Mutating a minibinder against the Campylobacter CmeABC regulator

The target was the TetR-family transcriptional regulator of the CmeABC multidrug efflux system from Campylobacter.

Target sequence: MAISEKGKKRYELIVKTALELFLKNGYEKTSLSDIVAISGGSLASIYTFFESKEGLFQAIIEQEIDALIKEVDERIDLKISHSLEEFLTKFATIIFSIICTKKNISLGRIMISESSKNGGSLGRVFLDQILNRIDLVLINFFRKR

Starting minibinder sequence: MSARDRRGIERQQREFRRQERNASSSRERAFFRFMVELLDHVKGESSEEDTRRALLDVLRALA

Predicted complex (target, then binder):
């Protein structure tokens, strides 16, 4: 979907608000109405951007992956040359430190719970989302060598 | 993937396997196992299902 700059700011505010509420009050207890009451906007805009509460959670995961990749870029400085061993050691260290944060442990619990529902298909979507982005970082490093 | 890069990955996988064996916590063991599986996937030697399961094991160990 093409999104204006104003719509982009609304999208980002909804994602930020949802993350905060999911972490504070729990995923199942937080409704889309609860989110809109804080973020502003309308239920219609949430359905337009995200289609569902599950789609909103997918957007949260995508934002957190983007932040992870940004941190990898900042801490490794992918613009300079690294030996393969140096890169993989730093990559593993950074990934581990990020996934062990309170925020990401809590998001992981949500993903585990959602993996147990409806035959596990939504949990596979979340895990594939993470893996596809992580794979891309590694593939790009090897492509440049 | 070059043969040089493949050999480098395999050297690093041996190090991650050593770290897995020596890990003091289940979260560290799961993470190093995931790193090995991820690198197998980069080499084209692991299925998406196996890599996904390894990541899920990390998340379970953290929970």
């Amino acid at each position: 979907m093409a999104i204006s700059e104003k719509g982009k700011k609304r999208y980002e505010l909804i994602v930020k608000t949802a993350l905060e509420l999911f972490l504070k009050n729990g995923y199942e207890k937080t409704s889309l109405s609860d989110i809109v009451a804080i973020s502003g906007g309308s239920l219609a805009s949430i359905y337009t951007f995200f289609e569902s509460k599950e789609g909103l959670f997918q957007a949260i995961i995508e934002q957190e992956i983007d932040a992870l990749i940004k941190e990898v870029d900042e801490r490794i400085d992918l613009k300079i040359s690294h030996s393969l061993e140096e890169f993989l050691t730093k990559f593993a260290t950074i990934i581990f430190s990020i996934i062990c944060t309170k925020k990401n442990i809590s998001l992981g619990r949500i993903m585990i719970s959602e993996s147990s529902k409806n035959g596990g298909s939504l949990g596979r979507v979340f895990l594939d989302q993470i893996l596809n982005r992580i794979d891309l970082v590694l593939i790009n490093f090897f492509r440049k060598r | 993937m070059s043969a040089r890069d493949r050999r480098g990955i395999e050297r690093q996988q041996r190090e991650f396997r050593r770290q897995e064996r020596n890990a003091s916590s289940s979260r560290e063991r799961a993470f190093f196992r995931f790193m090995v599986e991820l690198l197998d996937h980069v080499k084209g030697e692991s299925s998406e299902e196996d890599t996904r399961r390894a990541l899920l094991d990390v998340l379970r160990a953290l929970a």

All structures and changes in binding described here were computed, not measured.

1. The first candidate carried F31Y and M35F in binder helix 2. The starting design, the first baseline, could not be placed reliably on the target, so its residues had no assignable partners. Set against it, the variant was predicted to bind less well. It also lacked a reliable placement, leaving the loss unexplained, and both mutations were dropped.

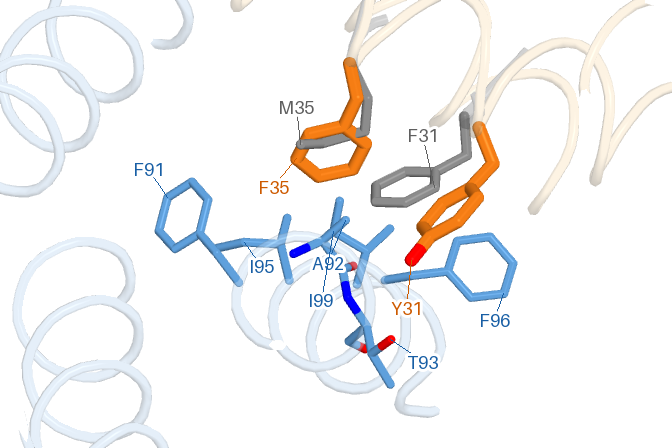
F31Y and M35F are shown with target F91, A92, I95 and F96, with old side chains gray, new ones orange and target residues blue. Dashes in these pictures mark polar contacts in a single prediction; the text counts only contacts that most of the models share.

2. Next came D5M in helix 1 and R52H in helix 3, replacing charged residues with no known partners. This binder was expected to stick about as well as the baseline. M5 lay against target R109, while H52 touched target A92 and hydrogen-bonded to T93. These contacts brought no clear advantage, and the starting design stayed.

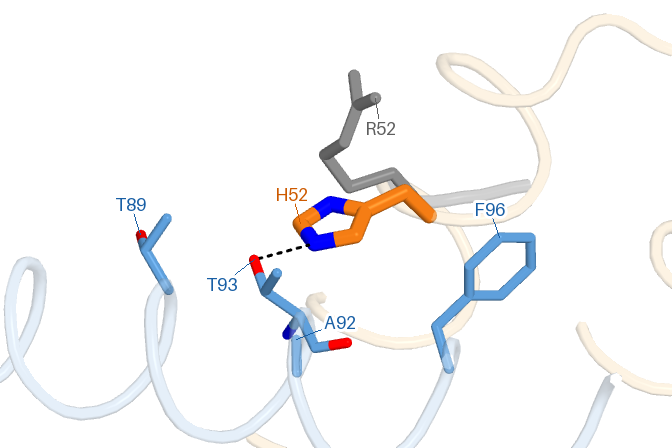
R52H is shown near target A92 and T93, with the old binder laid onto the new pose.

3. I9L, F16M, F34M and R60V altered all three helices, again at positions without established contacts. Predicted affinity went down, and the set was discarded. Removing two aromatic rings may have cost hydrophobic surface, but the modelled complex was too uncertain to show this.

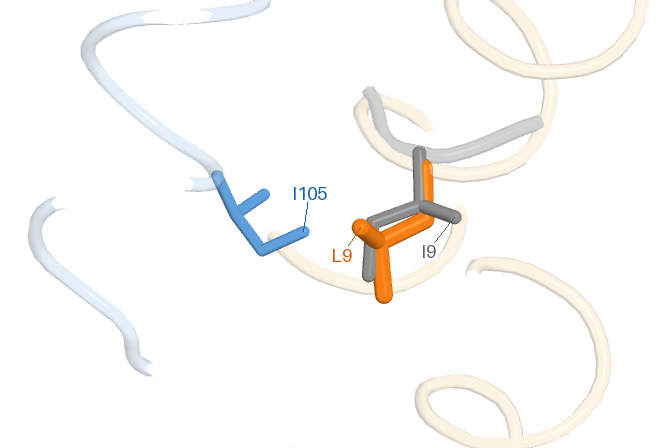
I9L is shown near target I105, with the old binder superimposed on the new pose.

4. S26P, E37A, H41L and V42L all fell in helix 2, whose partners were still undefined. In sum, the prediction was a neutral change. The more hydrophobic helix did not give the binder a definite position on the target, and nothing was carried forward.

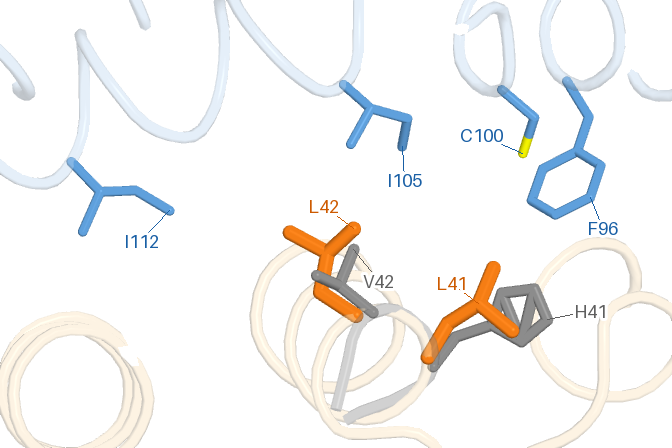
V42L and H41L are shown with target F96, C100, I105 and I112, with the old binder laid onto the new pose.

5. F31Y in helix 2 was paired with T51V in helix 3, neither old residue having a known partner. Compared with the baseline, predicted binding was far superior, and this candidate became the new baseline. Y31 rested on target A92 and F96 and hydrogen-bonded to the A92 backbone, while V51 met target L131. Exchanging threonine's hydroxyl for a methyl plausibly suited that leucine. Neither mutation was tried alone, however, and F31Y had also been part of the unsuccessful first candidate.

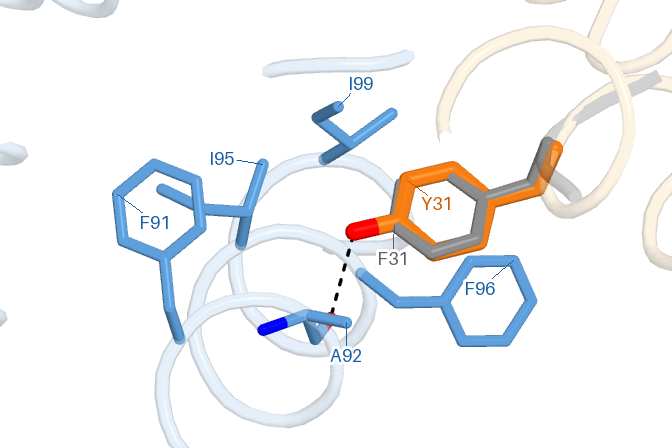
F31Y is shown with target F91, A92, I95, F96 and I99.

6. L62F and A63L enlarged the binder's last two residues. L62 had rested on target I99 and I105, and A63 had grazed target R109 and I112. The resulting binder was predicted to stick far worse than the baseline and was dropped. It no longer had a dependable placement, perhaps because this end had little room for extra bulk.

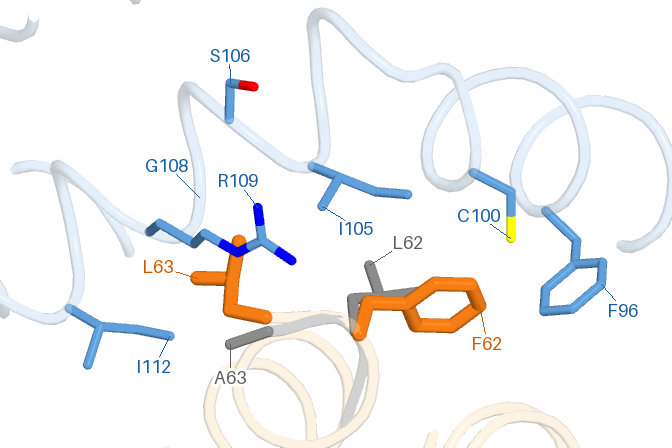
L62F and A63L are shown near target I105, R109 and I112, with the variant laid onto the earlier design's pose.

7. L59Y replaced a helix 3 leucine that touched target I112. Predicted affinity rose sharply, and the mutation joined the baseline. The tyrosine reached target I99, G108, M111, F126, L127 and I130 and hydrogen-bonded to N104. Elsewhere, binder L56 met target M111, and binder Y31 gained a hydrogen bond to the target's F96 backbone. This single mutation earned the credit, probably because its ring filled a mostly hydrophobic pocket that leucine could not span.

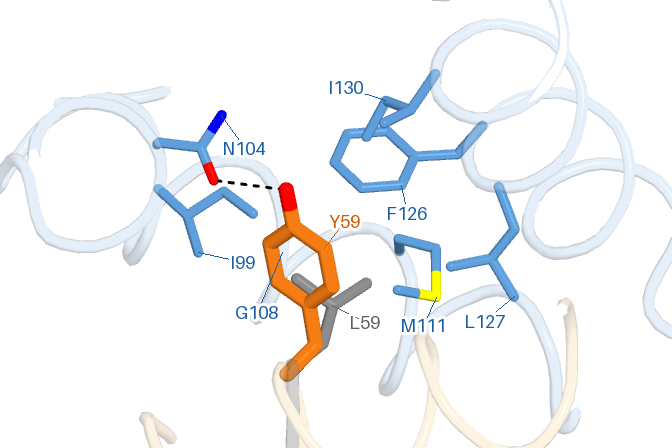
L59Y is shown among target I99, N104, G108, M111, F126, L127 and I130.

8. This candidate combined R11S, Q12V, E28D and L62M. On the target, R11 had formed a salt bridge with E85, Q12 had touched L88 and hydrogen-bonded to T89, E28 had brushed F96, and L62 had contacted I99 and I105. The computed result was a neutral change, so the baseline stood. Both polar links vanished, but V12 lay against target E85 and L88, M62 added target C100, and D28 still brushed F96. New packing may have offset the losses.

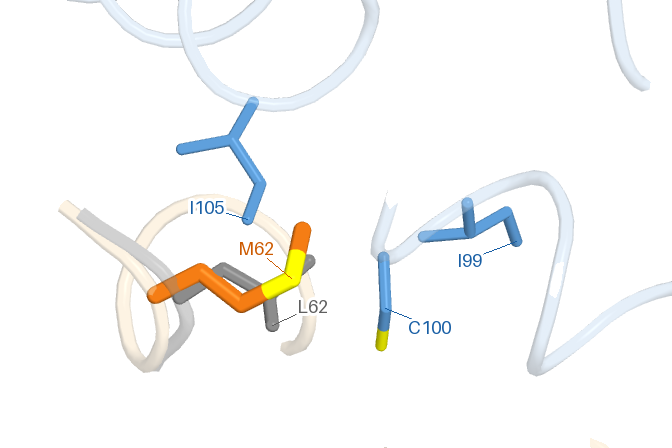
L62M is shown with target I99, C100 and I105.

9. G8E, I9L, M35Y and R52K came together. G8 had skimmed target L84 and E85, I9 had touched target L84 and F142, and M35 had sat on target F91 and A92. R52 had lain along target R124 and L127, forming a salt bridge with D128. Against the baseline, modelled binding was far inferior, and the set was rejected. No trustworthy placement emerged. Crowding at binder position 8 or 35 was possible, as was lysine's shorter reach, but no cause could be singled out.

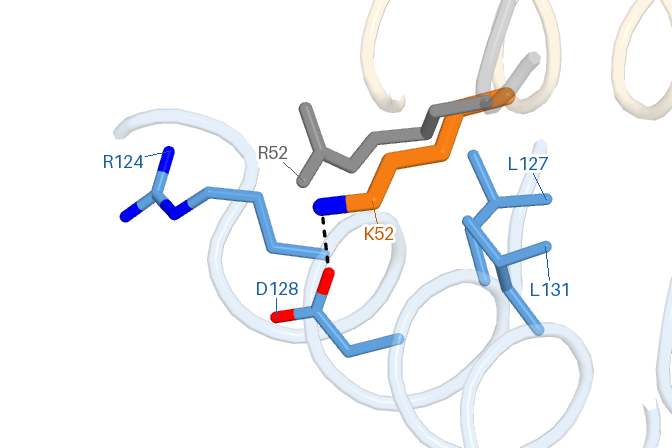
R52K is shown with target R124, L127, D128 and L131.

10. R52M alone removed the charge that paired with target D128 and sat close to the like-charged target R124. The binder bearing it was expected to stick far worse than the baseline, so R52 stayed. Methionine still touched target R124, L127 and D128 but could not form the salt bridge, the likely reason for the loss. Binder E48 also came near the like-charged D128, and binder M35 left target F91. A new salt bridge from binder E49 to R124 did not compensate.

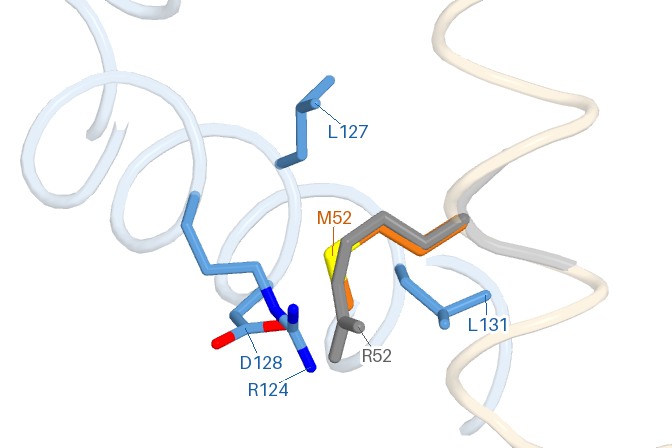
R52M is shown with target R124, L127, D128 and L131.

11. The next mutations were R4D, G8A, L38N and Y59N. R4 had been near target R145, G8 had skimmed target L84 and E85, L38 had covered target I134 and L138, and Y59 had occupied its pocket. Predicted affinity fell steeply, and none was kept. N38 only grazed the target, and N59 contacted just target I112. D4 had no stable partner, while A8 met target L84. Putting small polar side chains on two hydrophobic patches was the likeliest cause, though neither change was isolated.

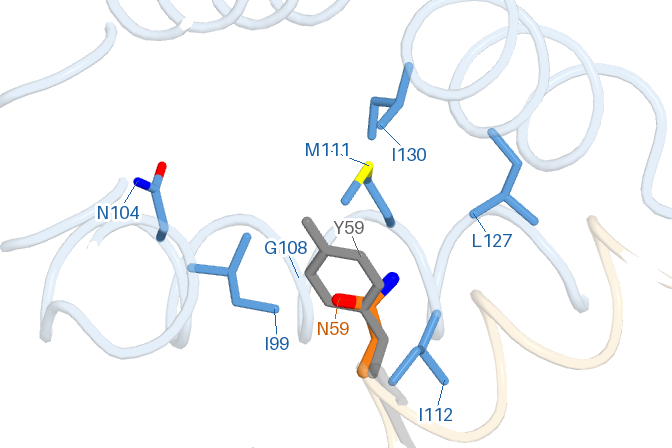
Y59N is shown among target I99, N104, G108, M111, I112, L127 and I130.

12. D5E was combined with E28I. D5 had nestled against target L84, F142 and R145, making a salt bridge with the arginine, whereas E28 had only brushed target F96. The prediction was a large setback, and the baseline held. E5 lost the salt bridge and scarcely reached those residues, while I28 remained marginal. Binder L56 and Y59 also lost target M111 and I99, respectively. The contacts suggested that glutamate was too long despite its identical charge, although E28I could have contributed.

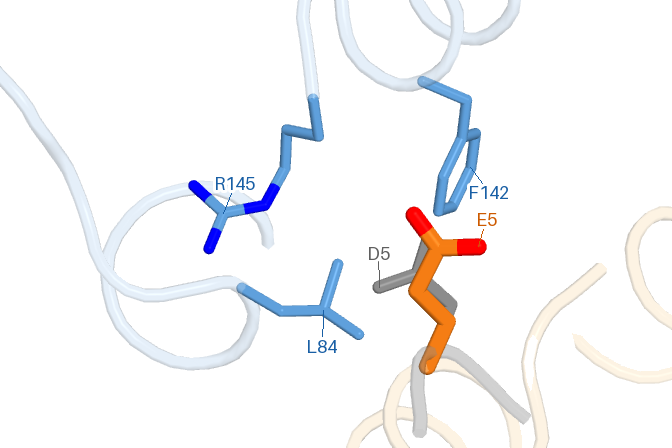
D5E is shown with target L84, F142 and R145.

13. This candidate carried Y31F, S46A, E48Q and L55Q. Y31 had touched target A92, I95 and F96, with hydrogen bonds to the backbone there, and L55 had contacted target L127, I130 and L131. Binder S46, in a loop, and E48 had no lasting partners. Set against the baseline, predicted binding was superior, and all four mutations were adopted. F31 gave up the hydrogen bonds but added target I99, and A46 stayed free. Q48 hydrogen-bonded to target D128 and N132, Q55 to the target's L127 backbone, and binder H41 to target D135. Binder Y59 no longer reached target I99 or N104. A neutral amide probably suited the acidic D128 better than glutamate had, but the credit belonged to the set.

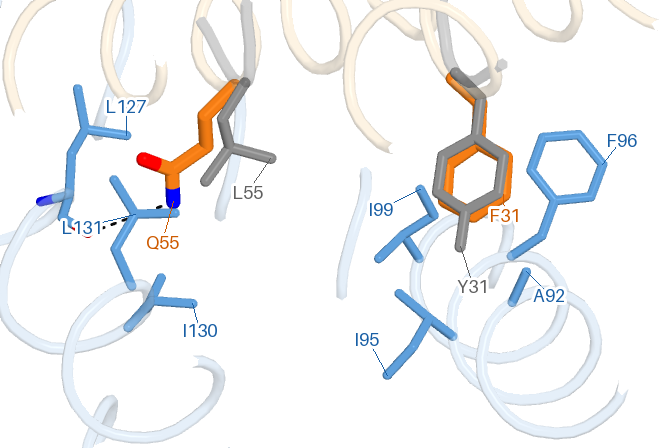
Y31F and L55Q are shown with target A92, I95, F96, I99, L127, I130 and L131.

14. Q12N shortened a helix 1 side chain that lay on target E85 and L88 and hydrogen-bonded to T89. This binder was predicted to stick less well than the baseline and was set aside. N12 kept E85 and L88 but lost the bond to T89, apparently falling short by one methylene. Binder D5 and I9 also lost packing against target L84, as did D5 against target R145, suggesting that the start of the helix had shifted.

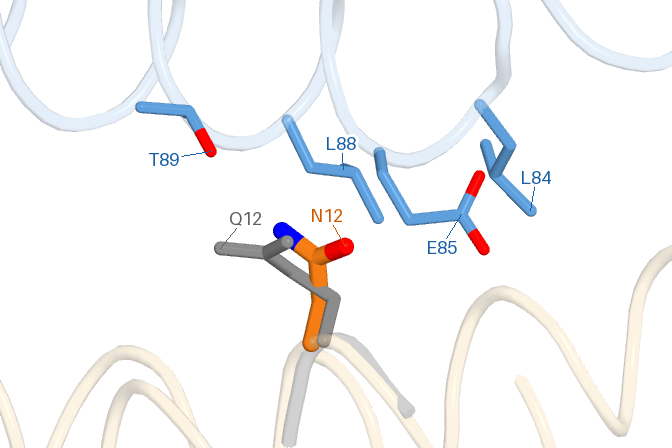
Q12N is shown with target L84, E85, L88 and T89.

15. R53D and Y59N both altered helix 3. R53 had no regular partner, whereas Y59 now lay against target G108, M111, I112 and L127. Predicted affinity dropped, and the baseline was unchanged. D53 remained unengaged, N59 retained only G108 and I112, and binder Q55 lost its hydrogen bond to the target backbone. As in candidate 11, losing the ring was a likely cause, though the charge reversal at binder position 53 could not be excluded.

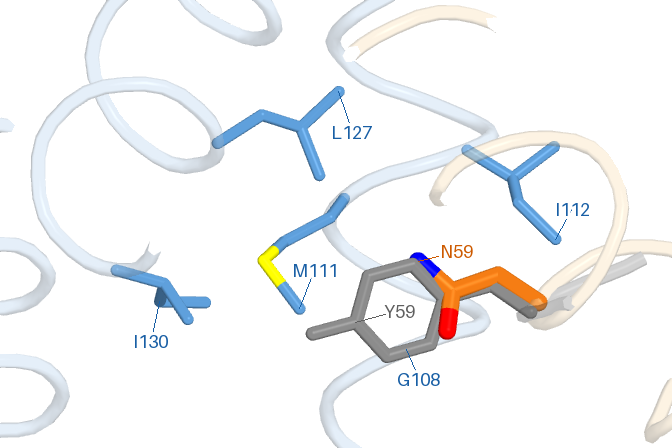
Y59N is shown with target G108, M111, I112, L127 and I130.

16. Q12F put an aromatic ring in place of the glutamine that touched target E85 and L88 and bonded to T89. The modelled outcome was a setback, so Q12 remained. F12 contacted all three but could not make the hydrogen bond. Binder D5 and I9 again left target L84, although binder M1 and D5 picked up target F142. Together with Q12N, this suggested that both glutamine's length and its polar tip mattered in this baseline.

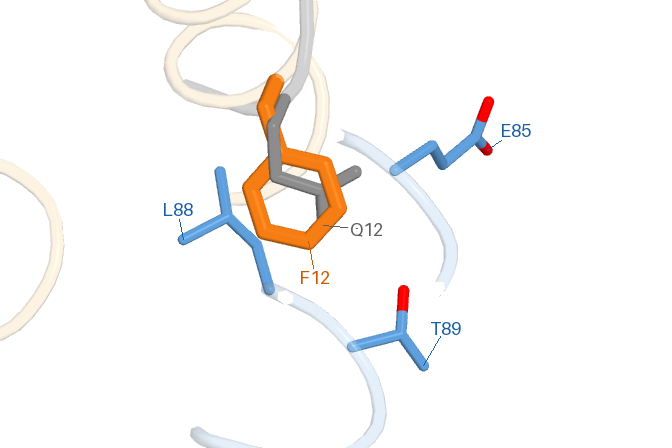
Q12F is shown with target E85, L88 and T89.

17. Q12F was then combined with F31Y. Q12 had bonded to target T89, and F31 had rested on target A92, I95, F96 and I99. Compared with the baseline, computed binding was far inferior, and the pair was rejected. F12 touched only target E85 and L88, while Y31 kept the ring's contacts and regained its hydrogen bonds to the target backbone. Because Q12F alone had cost less, tyrosine appeared unfavorable in this setting. Stripping water from its hydroxyl may have cost more than those bonds returned.

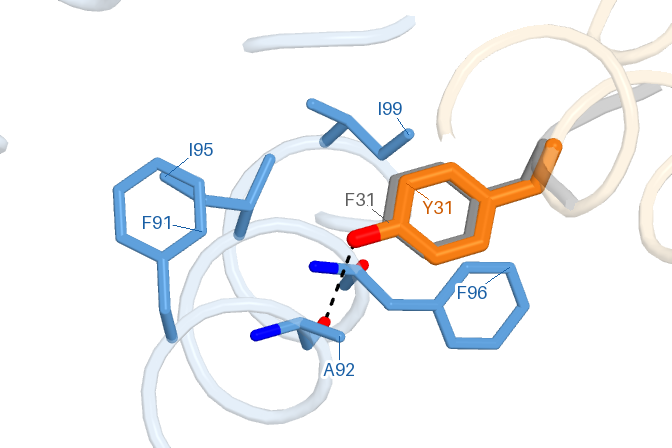
F31Y is shown with target F91, A92, I95, F96 and I99.

18. R11Y and L62I replaced the arginine paired with target E85 and the leucine resting on target I99. The binder bearing them was expected to stick about as well as the baseline, which was retained. Y11 lay against E85 without a salt bridge, and I62 reached target I105 as well as I99. As in candidate 8, the salt bridge seemed dispensable, although extra packing at binder position 62 could have masked its loss both times.

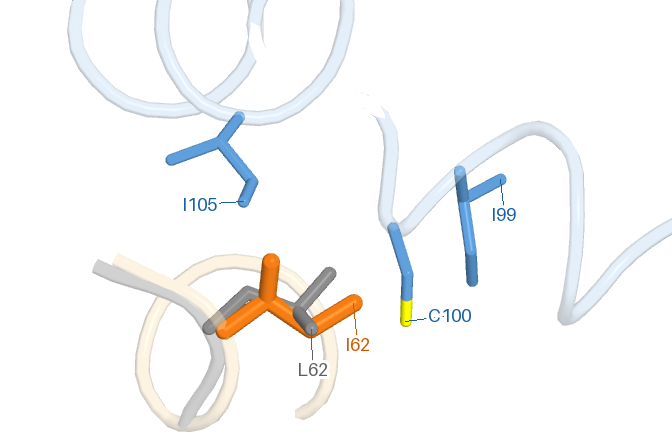
L62I is shown with target I99, C100 and I105.

19. V51L lengthened the helix 3 residue that touched target L131. Predicted affinity stayed about the same, and V51 was kept. L51 met the same partner, and binder R52 gained packing against target D128 and L131. Meanwhile, binder M35 left target F91 and binder Q55 lost its bond to the target backbone, so small gains and losses may have cancelled.

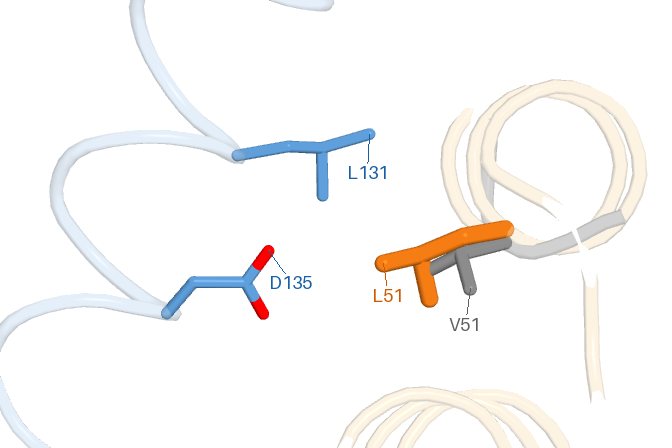
V51L is shown with target L131 and D135.

The best design overall was candidate 13, which had a confidently modelled interface and was predicted to bind far better than the start. It carried S46A, E48Q, T51V, L55Q and L59Y, with position 31 back at its original phenylalanine.

Final sequence: MSARDRRGIERQQREFRRQERNASSSRERAFFRFMVELLDHVKGEASQEDVRRAQLDVYRALA

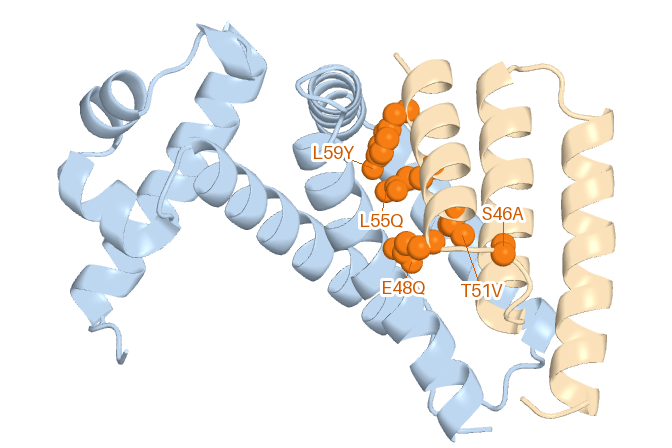
The whole final complex is shown with the target pale blue, the binder pale orange and the side chains that differ from the start as orange spheres.

For this target, the predictions favored a broad hydrophobic interface supported by polar side chains of suitable length. The clearest single gain was tyrosine at binder position 59, which ended up against target G108, M111, I112 and L127. In helix 2, binder F31 and M35 covered the target's patch from F91 to I99, and binder L38 covered target I134 and L138. Valine or leucine served at binder position 51, and medium-sized nonpolar residues appeared acceptable at 62.

Among polar residues, the predictions favored arginine at binder position 52 for target D128 and glutamine at 12 for target T89. With less certainty, since the mutations came in groups, they favored aspartate at 5 for target R145 and glutamines at 48 and 55 for target D128, N132 and the L127 backbone.

They argued against removing the charge at binder position 52 and against asparagine or phenylalanine at 12, although valine there was tolerated in one combination. Grouped mutations also cautioned against small polar residues at 38 and 59, aromatic rings at 35, added bulk at 62 and 63, and a hydroxyl on the final design's F31.